# A minibinder on the loops of a protein-tyrosine-phosphatase

The surface covered by the binder on this Actinomycetes protein-tyrosine-phosphatase consisted mostly of loops. They presented tyrosines, a histidine and an isoleucine among several aspartates, with a pair of arginines on an adjoining helix. All structures and binding outcomes described here were predicted by computation, and none was measured in an assay.

Target sequence: MIHVTFVCTGNICRSPMAERIFAEHVRRAGLDGRVRVSSAGTHDYHVGDGADRRTDVVLEAAGYPTGHRAQHVGDDHLSADLVVALDRGHDRLLAHRGVPTDRRRLLRSFDPDADGDSVPDPYYGDIADFELVRDQIEAAVPGLLDWVRQN

Starting minibinder, 63 residues: HEWVEKLFREFPVSEEKKAAIEQLLAEAKGEEALYRFAHVLGYAIRQNDGDVDVEEIRRVAAQ

Predicted structure:
Amino acid sequence: MIHVTFVCTGNICRSPMAERIFAEHVRRAGLDGRVRVSSAGTHDYHVGDGADRRTDVVLEAAGYPTGHRAQHVGDDHLSADLVVALDRGHDRLLAHRGVPTDRRRLLRSFDPDADGDSVPDPYYGDIADFELVRDQIEAAVPGLLDWVRQN
Amino acid sequence: HEWVEKLFREFPVSEEKKAAIEQLLAEAKGEEALYRFAHVLGYAIRQNDGDVDVEEIRRVAAQ
Repeated sequence: MIHVTFVCTGNICRSPMAERIFAEHVRRAGLDGRVRVSSAGTHDYHVGDGADRRTDVVLEAAGYPTGHRAQHVGDDHLSADLVVALDRGHDRLLAHRGVPTDRRRLLRSFDPDADGDSVPDPYYGDIADFELVRDQIEAAVPGLLDWVRQN
Repeated sequence: HEWVEKLFREFPVSEEKKAAIEQLLAEAKGEEALYRFAHVLGYAIRQNDGDVDVEEIRRVAAQ
């Protein structure tokens, strides 16, 4: 089973959204018997919390499942076949935790048309910032699916 | 705190709770503590439509 995990700070905004979107596309592609998808936070102060309400709103609006519960990044996530960082800060923390370069990628690196490498933190913004995050994750999905098909 | 004032405009937080929240933020010791309180507070206000338990926020953010 190929394990892909998404990592952001609190596991309530960006990485839960990435997990839910990618898991649904894995299911639609018939890959859910071969690919496991998870997410976690670099910090633990939301562990056990549901996703941010705005995360759930934009997921539901696009027909993706909700019900995420926040987790702190641990050995299961760090040992994943692919560890996907939402921004450069997350990437640096994962490198410090010993995740080697060949298993660690920025999410937007899977989108060949991306104009930047990081997904902005929507926490202090409004619903439009969360819609942007959803769009950026969706744009990375084809590259992520190609990656799991080749690995 | 500019983003806290934004939350107070968007959600019906009582004046008593606003004062308690501002005191909690003023008591935060250092940038890490302030960051932690802001994250826990913002989440609680949004998830409860401003009907927050300030003492619960203090307790969770202090963990």

Each variant was made from the template, meaning the best design up to that point, and every mutation was in the binder.

## Helix 3 and the target's loops

Y35->E increased predicted affinity, and the variant became the template. The starting design had no reliably modelled placement on the target, whereas this one settled with E35, on helix 3, just grazing target T9 and Y45. Such light contacts did not explain why a flexible acid served better than an aromatic ring.

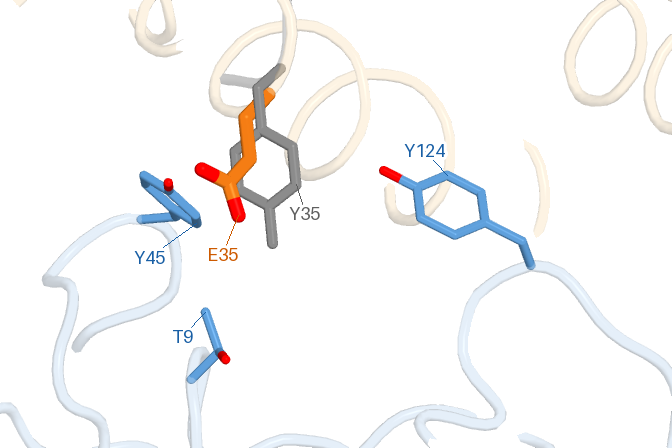
Y35->E beside target T9, Y45 and Y124, with the old side chain in gray, the new one in orange and target residues in blue. Only one of the repeated predictions is pictured each time, with dashes for its possible hydrogen bonds; the text follows the consensus of the predictions, so the two can differ.

With Y43->K, also on helix 3, the modelled interaction became much weaker. The tyrosine had rested against target I12, H46 and D49, hydrogen bonding to the backbone of target G50 and, through its own backbone, to target Y123. The lysine variant could not be placed with confidence, perhaps because a charged tip was costly in this partly nonpolar site.

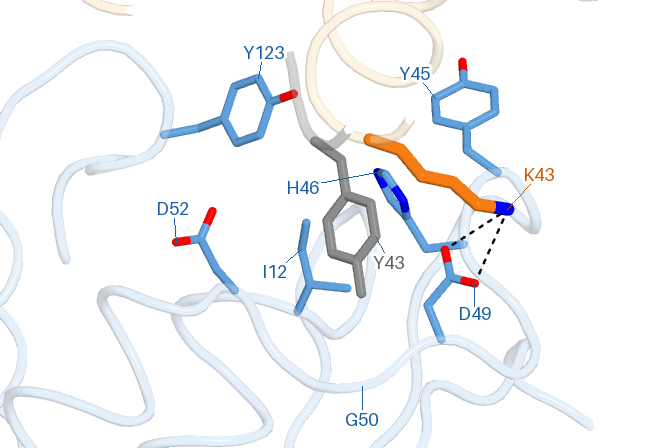
Y43->K among target I12, H46, D49, G50 and Y123.

Y43->F decreased predicted affinity. Phenylalanine kept the ring but lacked the hydroxyl for bonding to the backbone of target G50, and the binding geometry became uncertain. A rigid ring may have suited this site less well without a polar tip to secure it.

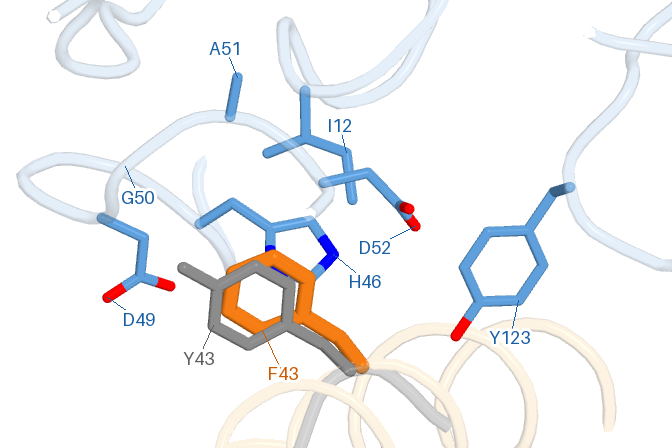
Y43->F with target I12, H46, G50 and Y123.

Predicted affinity fell sharply with Y43->S. Serine offered a hydroxyl, but probably on too short a side chain to reach target G50 or fill the space beside target I12 and H46. No dependable arrangement of the complex emerged, and Y43 stayed.

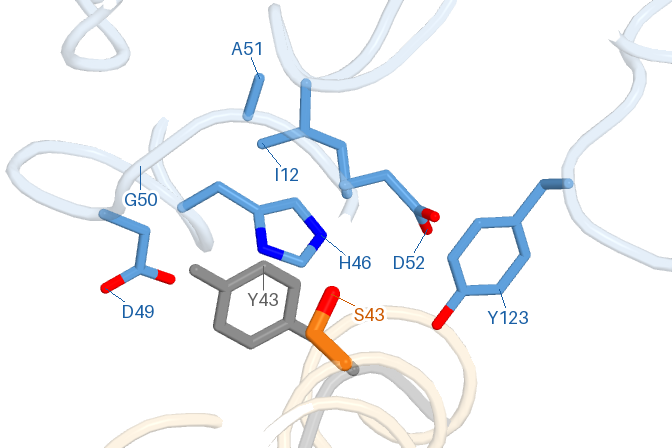
Y43->S near target I12, H46, D49 and G50.

## Acidic residues at the binder's rim

E32->K left predicted affinity essentially unchanged and was not carried forward. The glutamate on helix 3 had only brushed target Y45, and the lysine found no lasting partner. Tolerance of a charge reversal suggested that this position contributed little to recognition.

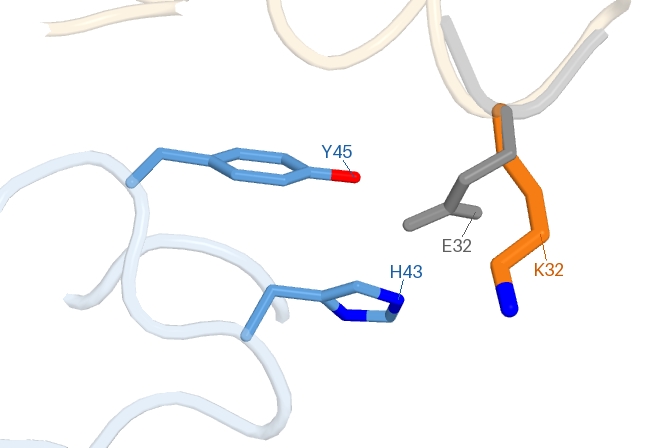
E32->K with target H43 and Y45.

On helix 1, E10->H weakened the modelled interaction. E10 had lain near the like charge of target D126, while histidine made no persistent contact with the target. Although an apparent repulsion was gone, binder K6 also lost its hydrogen bond to the backbone of target G125, which may have outweighed any relief.

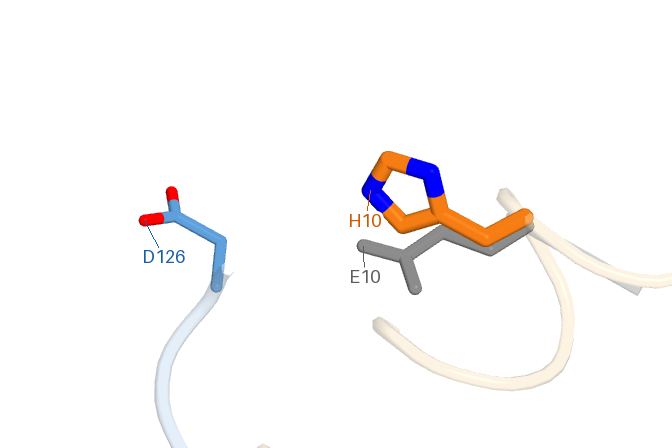
E10->H with target D126.

## Opposite the target's R54

R46->E, on helix 3, greatly decreased predicted affinity. Binder R46 had lain against target R54 despite their shared positive charge, and its backbone had hydrogen bonded to target R53. Charge alone would have favored glutamate, yet the variant had no well-defined position on the target. The packing of arginine may have mattered more, since flat guanidinium groups can associate even when both are charged.

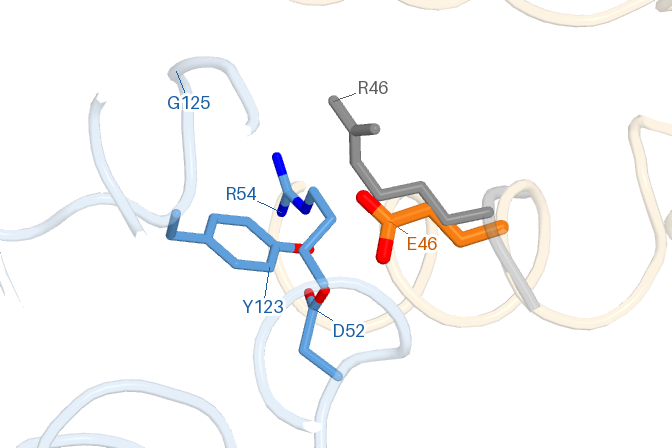
R46->E, overlaid on the template's pose, with target D52, R54 and Y123.

The modelled interaction also became far weaker with R46->D, and no reliable complex was obtained. Aspartate had little length with which to replace the packing against target R54. The target's nearby aspartates may also have disfavored another acid.

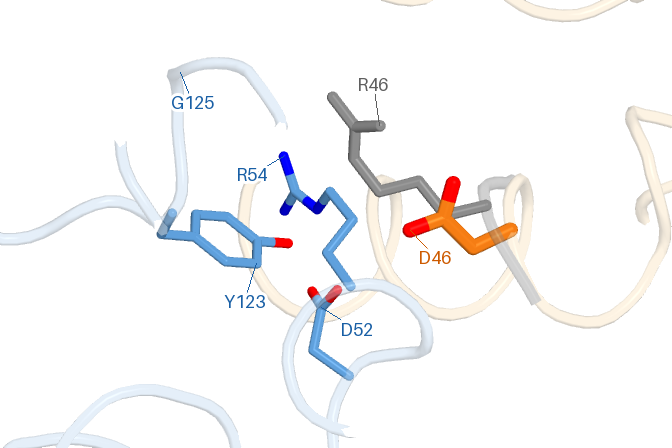
R46->D, superimposed on the template's pose, with target D52, R54 and G125.

R46->P brought another large decrease in predicted affinity and left the binder's placement unresolved. Proline removed the long side chain that had met target R54 and, lacking an amide hydrogen, may have distorted the helix whose backbone bonded to target R53. The template kept R46.

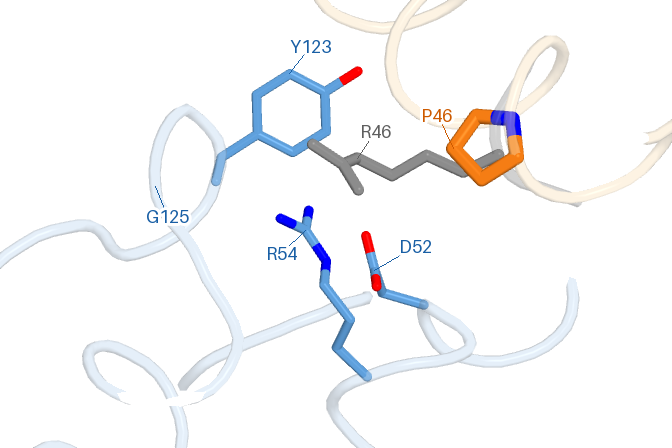
R46->P, laid onto the template's pose, with target R54, Y123 and G125.

## The flanking helices

V60->K strengthened the modelled interaction and was carried forward alongside E35. Valine on helix 4 had made no sustained contact with the target, whereas lysine formed a salt bridge with target D49. Its length and positive charge probably let it engage an acid that valine could not use.

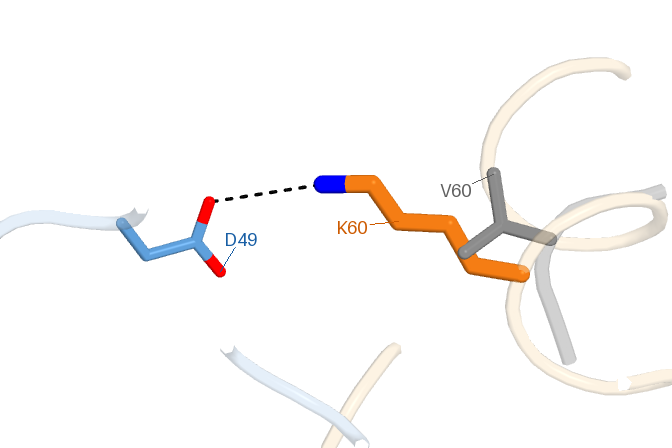
V60->K with target D49.

Predicted affinity decreased with W3->Y on helix 1. Both rings packed against target Y123 and Y124, but contacts shifted elsewhere. Binder R36 lost its salt bridge to target D44, and binder A38 lost its backbone hydrogen bond to target Y123. Binder V40 gained packing against target Y45 and binder E10 no longer lay close to target D126, apparently without making up the loss. The larger indole may have seated the whole binder more favorably.

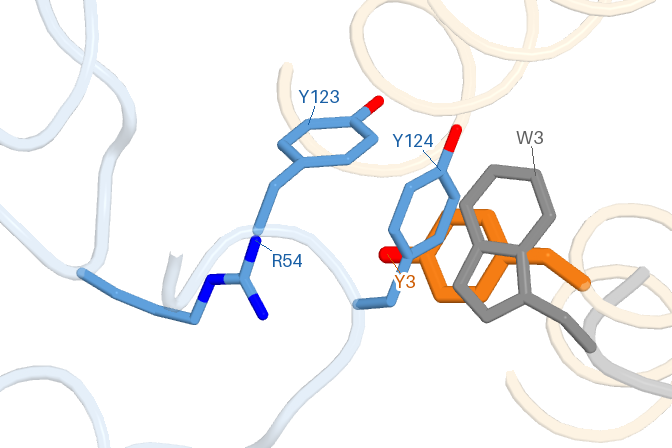
W3->Y with target R54, Y123 and Y124.

## Around the target's R53

Q47->N made the modelled interaction weaker. The glutamine on helix 3 had hydrogen bonded to the backbone of target A51 and R53, and had also engaged R53 through packing and a bond from its own backbone. Asparagine only skimmed these two residues. It carried the same amide on a chain one methylene shorter, so reach was the likely limitation.

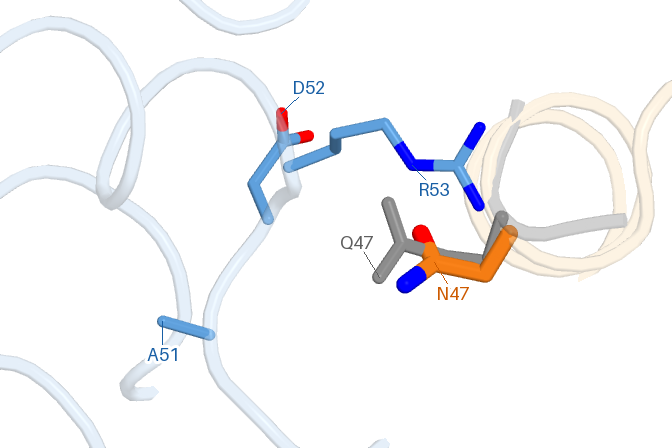
Q47->N with target A51, D52 and R53.

In the binder loop after helix 3, D49->F lowered predicted affinity. The binder's aspartate had formed a salt bridge with target R53. Phenylalanine leaned against that arginine instead, and the backbone hydrogen bond from binder R46 to target R53 disappeared. Aromatic packing seemed a poor exchange for these polar contacts.

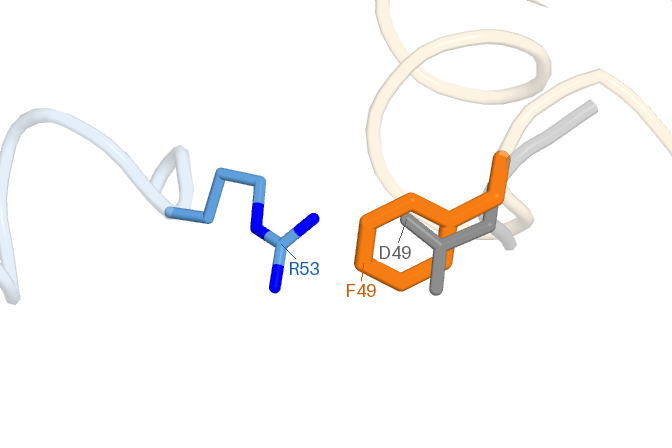
Binder mutation D49->F with target R53.

## Helix 3 and the target's tyrosines

With Y43->G, predicted affinity dropped steeply. In this template Y43 had nestled against target I12, H46, D49 and G50, with its hydrogen bonds to target G50 and Y123 intact. The glycine variant had no trustworthy docking geometry, plausibly because it both emptied the site and loosened the helix.

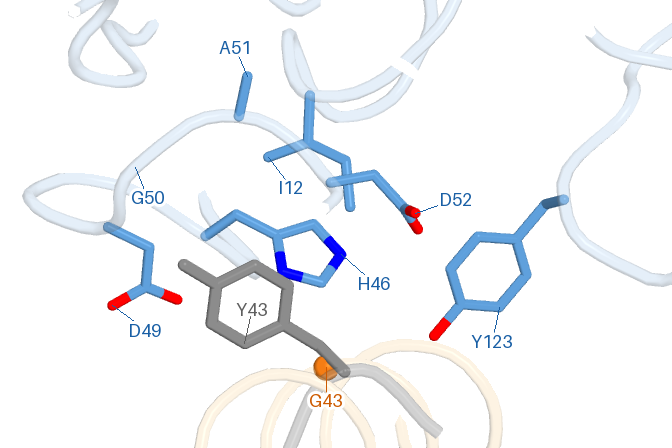
Y43->G with target I12, H46, D49, G50 and Y123.

A38->L increased predicted affinity and joined E35 and K60 in the template. Like alanine, leucine packed against target Y124 and bonded through its backbone to target Y123. Elsewhere, binder W3 gained a hydrogen bond to the backbone of target Y124, and binder E10 was no longer near target D126. The larger nonpolar side chain may have covered the tyrosine more fully while adjusting the seating of helix 1.

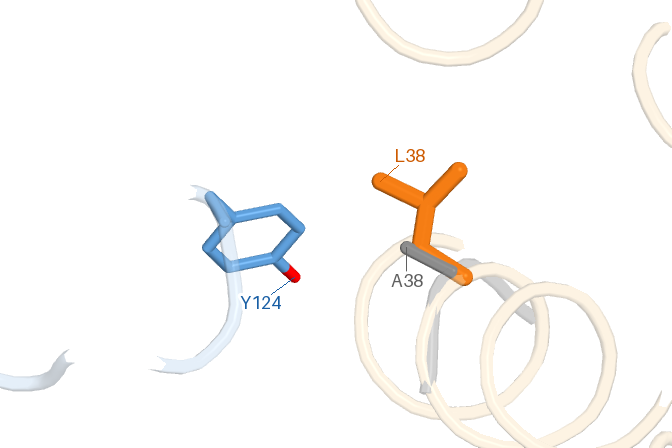
A38->L with target Y124.

The modelled interaction was about as strong after Y43->M as before, and the template kept tyrosine. Methionine preserved the packing against target I12 and H46 and the backbone bond to target Y123. It touched target D52 in place of D49 and G50, and binder E10 again approached target D126. Neither the ring nor the bond to target G50 was therefore indispensable in this template. A flexible, uncharged chain may have adapted where phenylalanine could not, although phenylalanine had been tried in an earlier template.

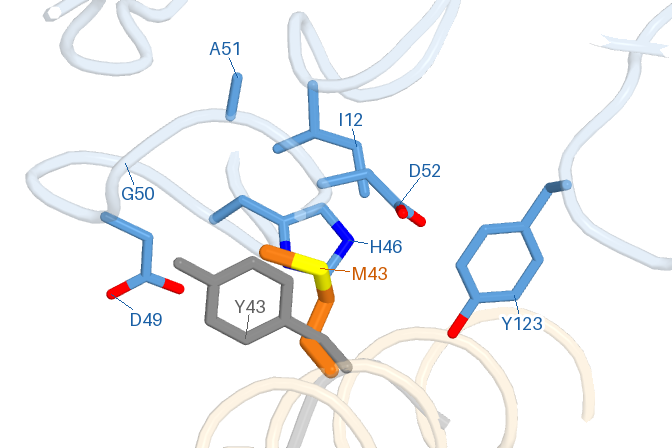
Y43->M with target I12, H46, G50, D52 and Y123.

E35->D made the modelled interaction much weaker. By this stage E35 both packed against target Y45 and hydrogen bonded to it, whereas the shorter aspartate bonded to target Y124. Binder H39 gained packing against target Y124, as did binder V40 against target Y45. However, binder R36 lost its salt bridge to target D44, binder H39 its hydrogen bond to target H46, and binder Y43 its packing against target G50. The change of partner appeared to have shifted helix 3, even though the charge was conserved.

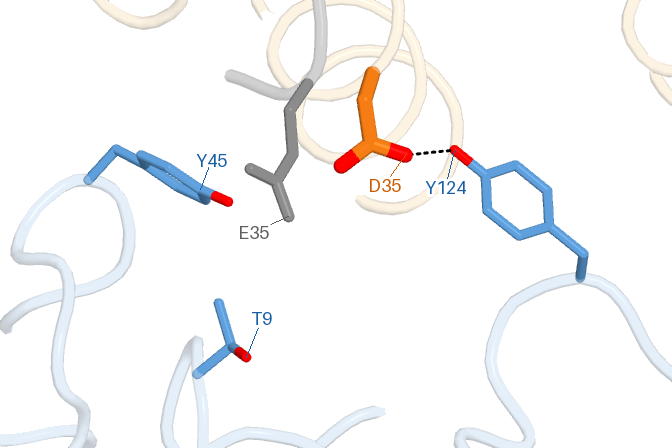
E35->D with target T9, Y45 and Y124.

## The interface as a whole

The best design combined Y35->E + A38->L + V60->K. Its predicted affinity was far higher than that of the starting design, and its interface was modelled with confidence.

Final sequence: HEWVEKLFREFPVSEEKKAAIEQLLAEAKGEEALERFLHVLGYAIRQNDGDVDVEEIRRKAAQ

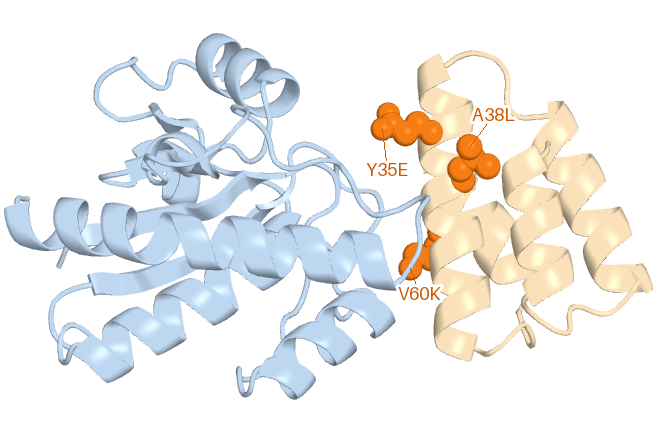
The final complex, with the target in pale blue, the binder in pale orange and the side chains that differ from the start as orange spheres.

The predictions favored an interface carried by binder helix 3. They preferred glutamate at 35 to reach target Y45, leucine at 38 against target Y124, and tyrosine or methionine at 43 beside target I12 and H46. Further along, they favored arginine at 46 against target R54 and glutamine at 47 to reach the backbone of target A51 and R53. Binder R36 and H39 also held contacts in the model, but were never varied.

Around this helix, the predictions favored tryptophan at binder position 3 against target Y123 and Y124, aspartate at 49 opposite target R53, and lysine at 60 opposite target D49. Binder K6, also unvaried, paired with target D126.

They disfavored shortening the side chains at 35 and 47, a smaller ring at 3, histidine at 10, and tyrosine at 35 or phenylalanine at 49 in place of an acid. Acids or proline at 46 were predicted to be costly, as were very small residues, lysine and, less severely, phenylalanine at 43. Matching charges was only a partial guide to predicted affinity on this surface, where reach and packing appeared to count as well.